# Shaping a minibinder for a streptococcal acetyltransferase

The target is a GNAT family acetyltransferase from Streptococcus: MTISKMAPEDNENLANLIRTSLEAEGLAIPGTAYTDPQLDDLYHYYQGINRAGYWVIKQDKTVVAGGGLAPITDTVCELQKLYTDKTYRRQGYGSQLLTFVLEEARKFGYKQVYLETTPRLVSAVRLYEAYGFQTLPAPLPDAGSHSSMDLWMLKDL

The starting design is an 85-residue minibinder: MTYPEAVERLREEVKKRGIKLIRRDFNEIAFQGWKAIETLPKEEARKEVIEVFKSYMEPEKFRANREKIEELFEILYQLYLEVQQ

Co-folded model of the target and the binder:
Amino acid sequence: MTISKMAPEDNENLANLIRTSLEAEGLAIPGTAYTDPQLDDLYHYYQGINRAGYWVIKQDKTVVAGGGLAPITDTVCELQKLYTDKTYRRQGYGSQLLTFVLEEARKFGYKQVYLETTPRLVSAVRLYEAYGFQTLPAPLPDAGSHSSMDLWMLKDL
Amino acid sequence: MTYPEAVERLREEVKKRGIKLIRRDFNEIAFQGWKAIETLPKEEARKEVIEVFKSYMEPEKFRANREKIEELFEILYQLYLEVQQ
Repeated sequence: MTISKMAPEDNENLANLIRTSLEAEGLAIPGTAYTDPQLDDLYHYYQGINRAGYWVIKQDKTVVAGGGLAPITDTVCELQKLYTDKTYRRQGYGSQLLTFVLEEARKFGYKQVYLETTPRLVSAVRLYEAYGFQTLPAPLPDAGSHSSMDLWMLKDL
Repeated sequence: MTYPEAVERLREEVKKRGIKLIRRDFNEIAFQGWKAIETLPKEEARKEVIEVFKSYMEPEKFRANREKIEELFEILYQLYLEVQQ
């Protein structure tokens, strides 16, 4: 399986993956990706943003995992919507995508990668820590805020 | 004109009018505004785009910039037409 940029036909499968992942963790609430207006058309959303993208791993036509990035400033980007299908977890797909997205961030010329998450997502937090993300005391001022996310992390590239 | 070029042009017009938005909020406004213009009659899209700007701005800053936001809707609408060509 290879990592590829999402295509328009991936929109529905990605929306379903993200929603079901958040539902399974009790995060189907405002202030998470669950209520994001772009969730049903991620392809179009990322098409409108320079130095951004969303990438997927697919098995046939099933989206196994996805993850993306978008700018916060000229030198800082945000890791966005990194999810792996529950039946494909612990097979290294999350780390494959994270490695790829961090390399894309370097190619775009970013110096740092920011993310928002919650301590309840233990496996995700462990993954980010393993990749050198460190906890911040508060969200970056230029990132805005998500009322339901309470863990902010940053990695130097 | 491509869609990414249209969005970047809108960002320049927002900055030119002194409206300060973090990039993520701008990207949300651009996405939702484009979808509104794509899917609604112009006057319904105008209302939706204005409400979208309002939702990402402090109330007093929105009110102070209401006329500029009307201008930005017209710009976005024109950019949409140019992309369709």

The binder's first two helices meet a target helix carrying His44, Tyr45, Gln47 and Gly48. Its second helix also reaches target loops around Pro37, Asp74 and Ala143. None of these binders has been made or tested, so structures and outcomes alike are predictions.

Each variant is compared with the baseline, the best design so far, and its mutations are kept only if it does better. Residues belong to the binder unless marked as the target's.

## The two contact helices

Tyr3, in the first helix, hydrogen-bonds to target His44 and rests against target Gln47 and Gly48, while Glu8 grazes target Asn50. In which direction does Y3D/E8D push predicted binding?

Result: Downward. Asp8 gains a hydrogen bond to target Asn50, but Asp3 holds no lasting contact. A short, charged side chain probably cannot replace the ring's broad surface.

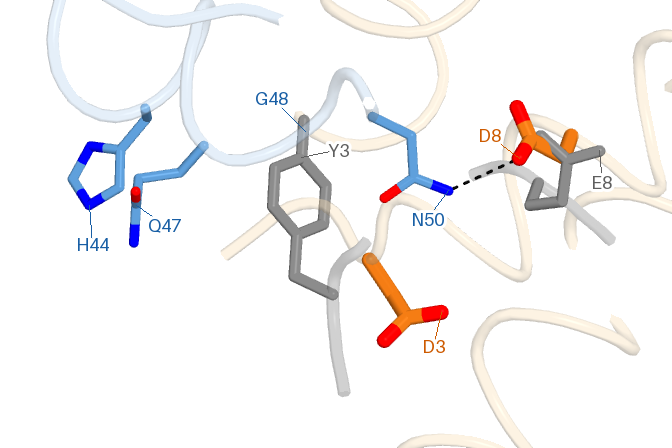
Y3D/E8D beside target His44, Gln47, Gly48 and Asn50, with old side chains gray, new ones orange and target residues blue. These views use one predicted model apiece and draw its polar contacts as dashes; the discussion ignores those that don't recur across predictions.

In the second helix, Arg24 hydrogen-bonds to the backbone of target Ala143, and Gln32 lies against target Pro37. Is this binder improved by R24V/Q32W?

Result: It appears not; predicted binding worsens sharply. Val24 touches target Ile72 and Ala143 without the hydrogen bond, and the bulky Trp32 finds no new partner. Either mutation could be responsible.

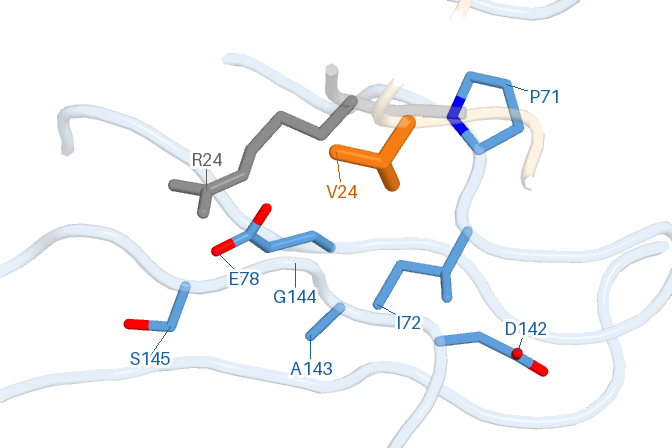
R24V near target Ile72, Glu78 and Ala143.

Val7 sits against target Gly48. Arg23 touches target Pro71 and Thr73 and forms a salt bridge with target Asp74. If we introduced V7K/R23V, should we expect the binder to improve?

Result: No, expect a decline. Lys7 hydrogen-bonds to the backbone of target Gly48, and Val23 meets target Pro71 and Ile72. Losing the salt bridge, along with Tyr3's hydrogen bond, may outweigh these gains.

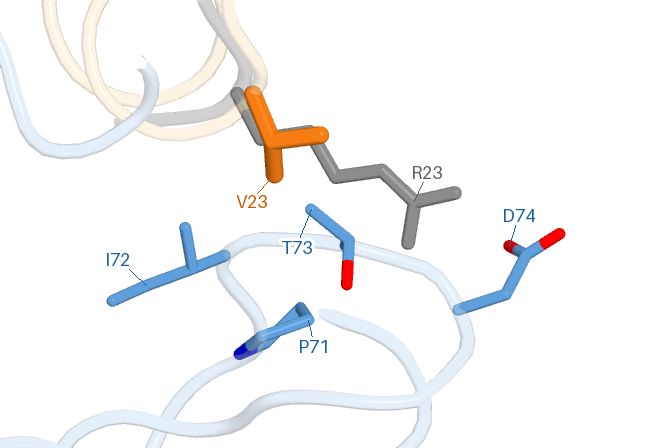
R23V beside target Pro71, Ile72 and Asp74.

Arg23 also lies near a like charge, target Arg51, while Glu28 hydrogen-bonds to target Gln38. Should I expect R23K/E28Q to boost binding?

Result: Yes, a boost is predicted, and this becomes the baseline. Lys23 keeps the salt bridge without the close approach to target Arg51, and Gln28 keeps its hydrogen bond, though Tyr3's is lost. Reduced repulsion might help here, but neither mutation is tested alone.

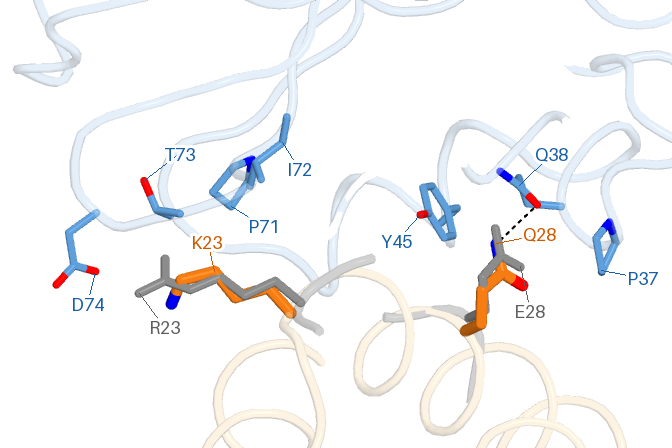
R23K/E28Q with target Gln38, Pro71, Thr73 and Asp74.

Lys23 now pairs with target Asp74, and Phe31 nestles among target Gln38, Asp41, His44 and Tyr45. Is the K23P/F31L variant a weaker or stronger partner for the target?

Result: Weaker, by prediction. Pro23 gives up the salt bridge, and the smaller Leu31 no longer reaches target Asp41. Both losses plausibly count.

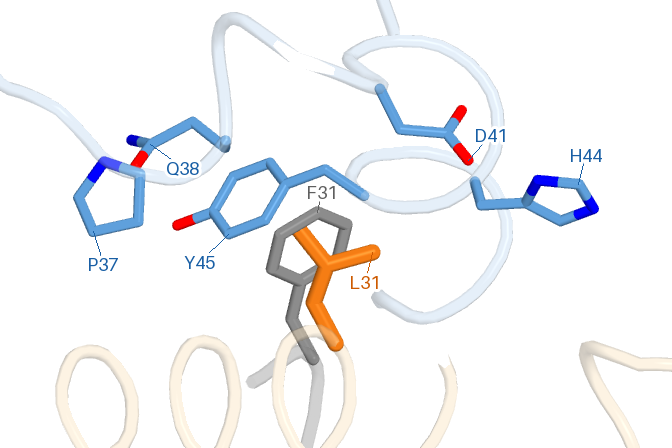
F31L among target Gln38, Asp41, His44 and Tyr45.

Back in the first helix, Tyr3 still covers target His44, Gln47 and Gly48, while Arg11 only brushes the last of these. In which direction does Y3P/R11M push predicted binding?

Result: Steeply downward. Neither new residue keeps a steady contact, and Lys23 loses its salt bridge. Removing the ring may unsettle how the whole binder sits.

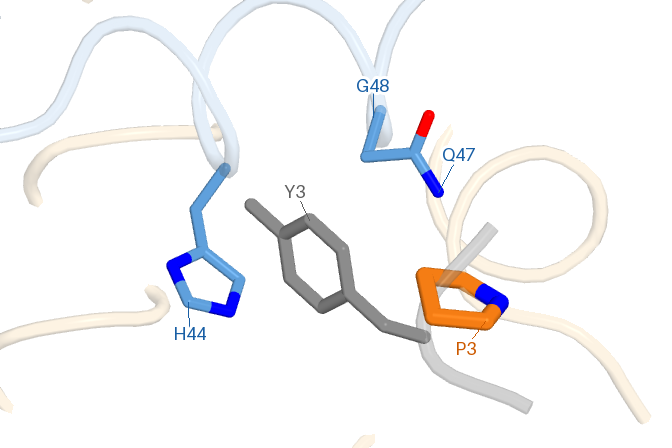
Y3P opposite target His44, Gln47 and Gly48.

## Around the middle of the second helix

In this baseline, Gln28 hydrogen-bonds to target Gln38, as the first helix's Glu8 does to target Asn50. Is this binder improved by E8M/Q28N?

Result: It appears not; computed binding is much worse. Both hydrogen bonds give way to glancing contacts. Methionine lacks a comparable polar group, and asparagine, one carbon shorter than glutamine, probably falls short of its partner.

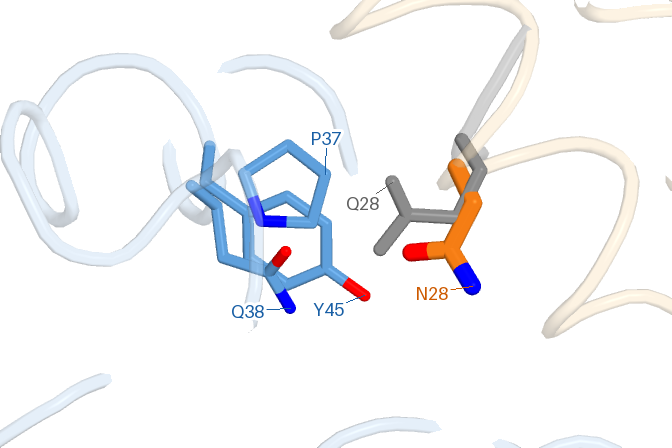
Q28N near target Pro37, Gln38 and Tyr45.

Lys23 touches target Pro71 and Thr73 beside its salt bridge, and one turn along the helix Asn27 leans on target Ile49. If we introduced K23R/N27Y, should we expect the binder to improve?

Result: Yes, improvement is expected, and both mutations carry forward. Tyr27 spans target Tyr45 and Ile49, Arg23 retains the salt bridge, and Tyr3 regains its hydrogen bond. Since Arg23 merely restores the starting residue, the ring's cover of a hydrophobic patch is the likelier explanation, though it is not isolated.

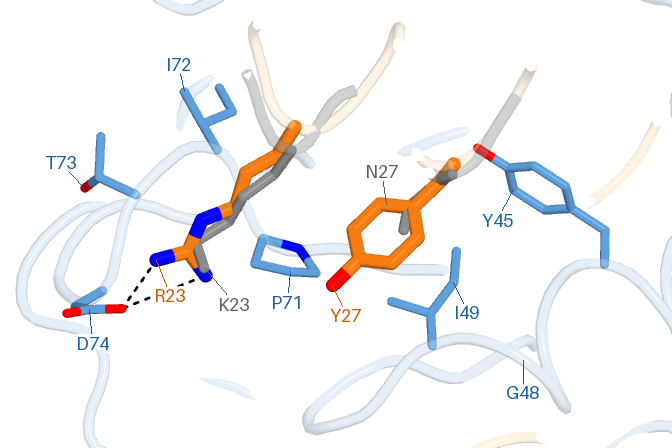
K23R/N27Y with target Tyr45, Ile49, Ile72 and Asp74.

Glu8 now just skims target Asn50, and Gln32 rests on target Pro37. Should I expect E8T/Q32F to boost binding?

Result: No, expect a large decline. Thr8 hydrogen-bonds to target Asn50 and Phe32 still meets target Pro37, so the contacts do not explain the drop.

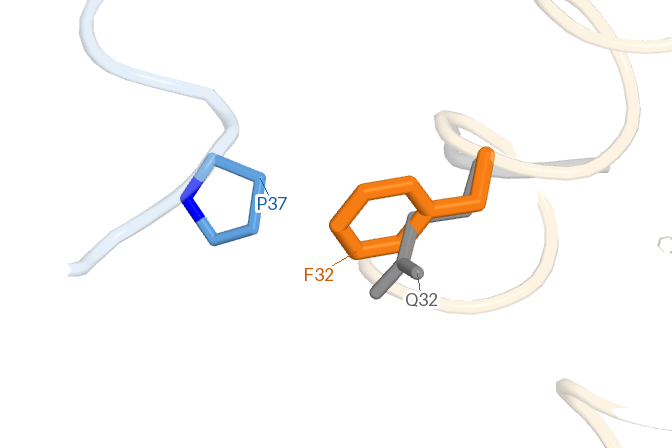
Q32F beside target Pro37.

Tyr27 lies across target Tyr45 and Ile49, while Gln28 touches target Pro37 and hydrogen-bonds to target Gln38. Is the Y27Q/Q28E variant a weaker or stronger partner for the target?

Result: Much weaker, the prediction suggests. Glu28 preserves the hydrogen bond but leaves target Pro37, and Gln27 loses target Tyr45. This fits a preference for a ring at position 27.

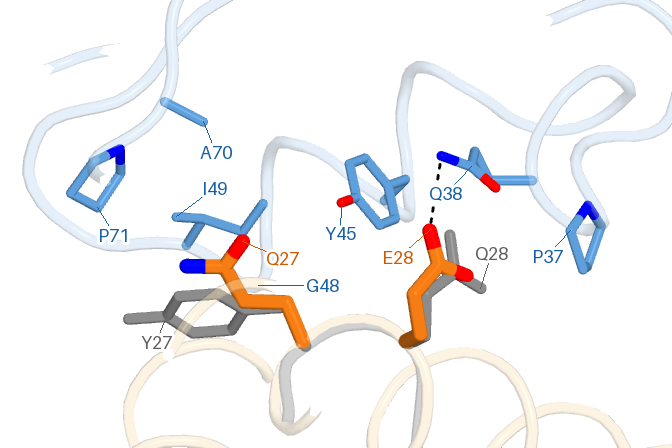
Y27Q/Q28E near target Pro37, Gln38, Tyr45 and Ile49.

## Along the target's His44 helix

Tyr3 lies along this target helix, hydrogen-bonded to its His44, with Glu8 at the fringe near target Asn50. In which direction does Y3A/E8N push predicted binding?

Result: Far downward. Neither replacement stays in contact with the target. Alanine's methyl group is presumably too small to span the gap that tyrosine fills.

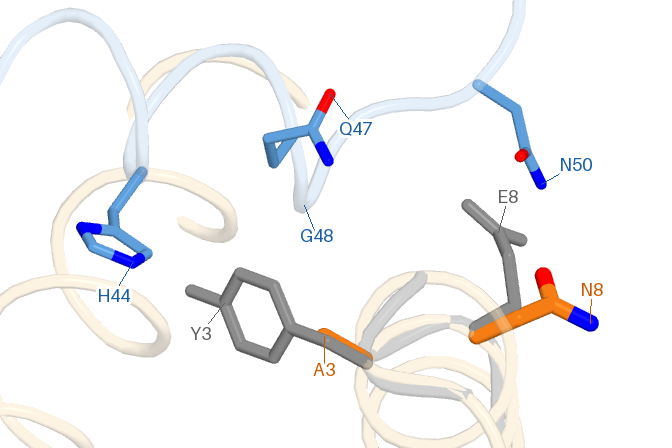
Y3A/E8N opposite target His44, Gln47, Gly48 and Asn50.

Tyr27 contacts target Tyr45 and Ile49, whereas Glu51, in the third helix, has no regular target partner. Is this binder improved by Y27F/E51A?

Result: It appears not; predicted binding is about the same, and the baseline stands. Phe27 keeps both contacts and adds target Pro71, while Ala51 makes none. The ring seems to matter more than its hydroxyl.

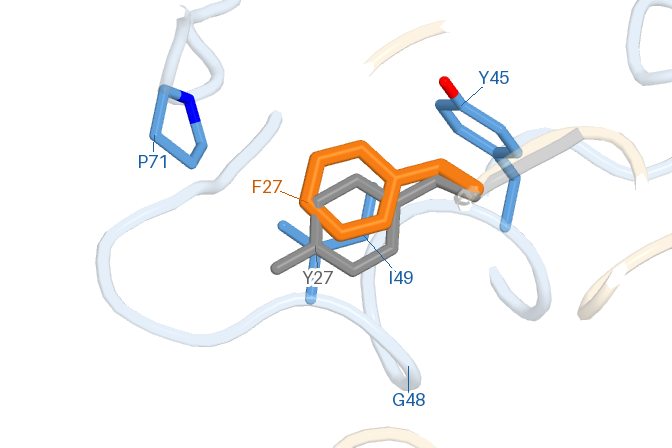
Y27F with target Tyr45, Ile49 and Pro71.

Tyr3 covers target His44, Gln47 and Gly48, and Tyr27 covers target Tyr45 and Ile49. If we introduced Y3S/Y27F, should we expect the binder to improve?

Result: No, expect a decline. Phe27 again adds target Pro71, but Ser3 only grazes target Gln47 and Gly48. Because Y27F looks harmless in the previous variant, Y3S is the probable cause.

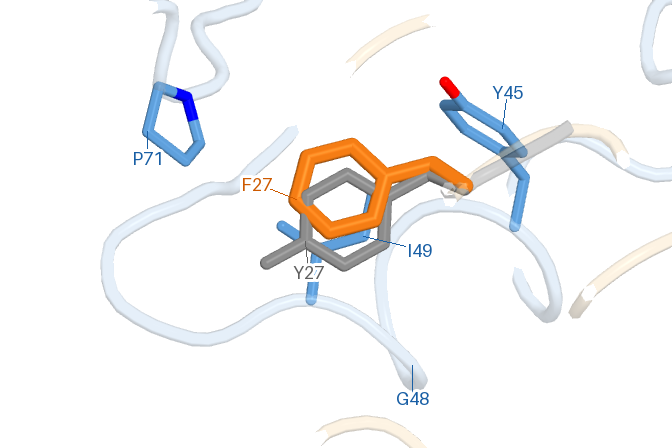
Y27F beside target Tyr45, Gly48, Ile49 and Pro71.

Tyr3 and Gln28 hydrogen-bond to target His44 and Gln38, respectively. Should I expect Y3D/Q28G to boost binding?

Result: No, expect a steep decline. Asp3 loses hold of the target, and Gly28 makes only faint contact with target Tyr45. Removing two interacting side chains is probably costly, and glycine may also loosen the helix.

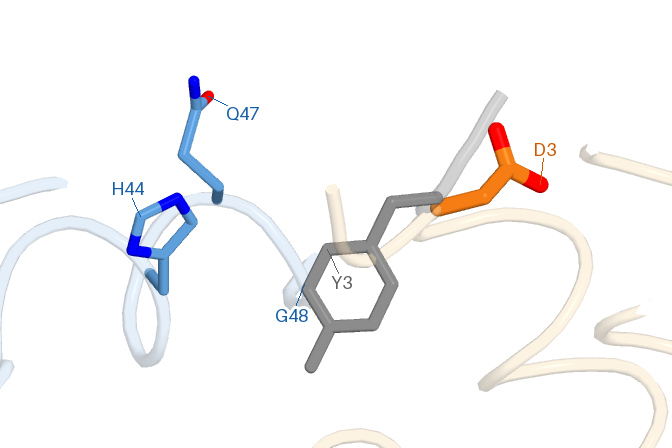
Y3D facing target His44, Gln47 and Gly48.

## The target loops at Pro37 and Asp142

Ile22, in the loop before the second helix, touches target Asp142 and Ala143. Gln28 contacts target Pro37 and Gln38. Is the I22A/Q28E variant a weaker or stronger partner for the target?

Result: Stronger, as modelled, and it becomes the baseline. Ala22 still touches target Asp142, Arg24 gains contact with target Glu78, and Asp25 meets target Gly144 and hydrogen-bonds to the backbone of target Ser145. Glu28 stays on target Pro37, but loses its hydrogen bond and nears the like-charged target Asp36. The smaller Ala22 may let its neighbors settle closer, though the two mutations cannot be separated.

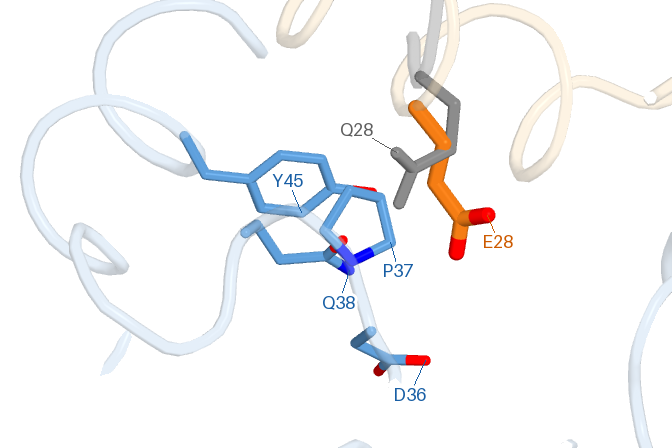
Q28E near target Asp36, Pro37, Gln38 and Tyr45.

## The whole interface

That last variant is the best design overall: MTYPEAVERLREEVKKRGIKLARRDFYEIAFQGWKAIETLPKEEARKEVIEVFKSYMEPEKFRANREKIEELFEILYQLYLEVQQ

Positions 23 and 28 have returned to their original residues, so it differs from the start only by I22A/N27Y. It is predicted to bind far better, and its interface is modelled with confidence.

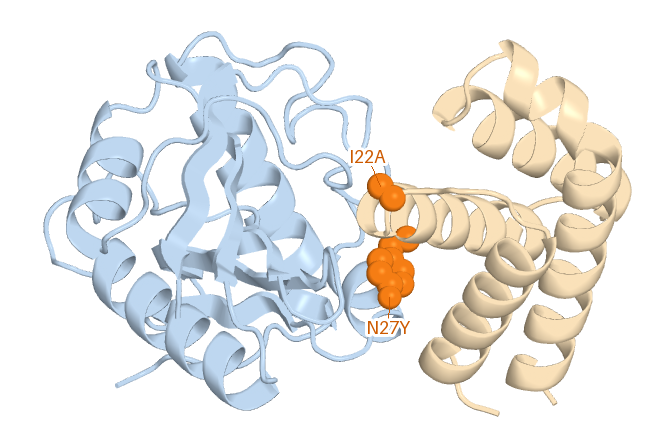
The final complex, with the target pale blue, the binder pale orange and side chains that differ from the start as orange spheres.

The predictions favor aromatic rings around the target's His44 helix: tyrosine at position 3, tyrosine or phenylalanine at 27 and, on thinner evidence, phenylalanine at 31. Every variant that replaces Tyr3 fares worse.

Beside those rings, they favor positive charges facing the target's acidic residues. Arginine or lysine at 23 pairs with target Asp74, and in the final design Arg24 forms salt bridges with target Glu78 and Glu116, as Lys35 does with target Asp41. A small alanine appears to suit position 22, and either glutamate or glutamine serves at 28.

The predictions disfavor variants with short side chains at 28, aromatic ones at 32 or uncharged ones at 23 or 24, although each of those mutations is seen only alongside another.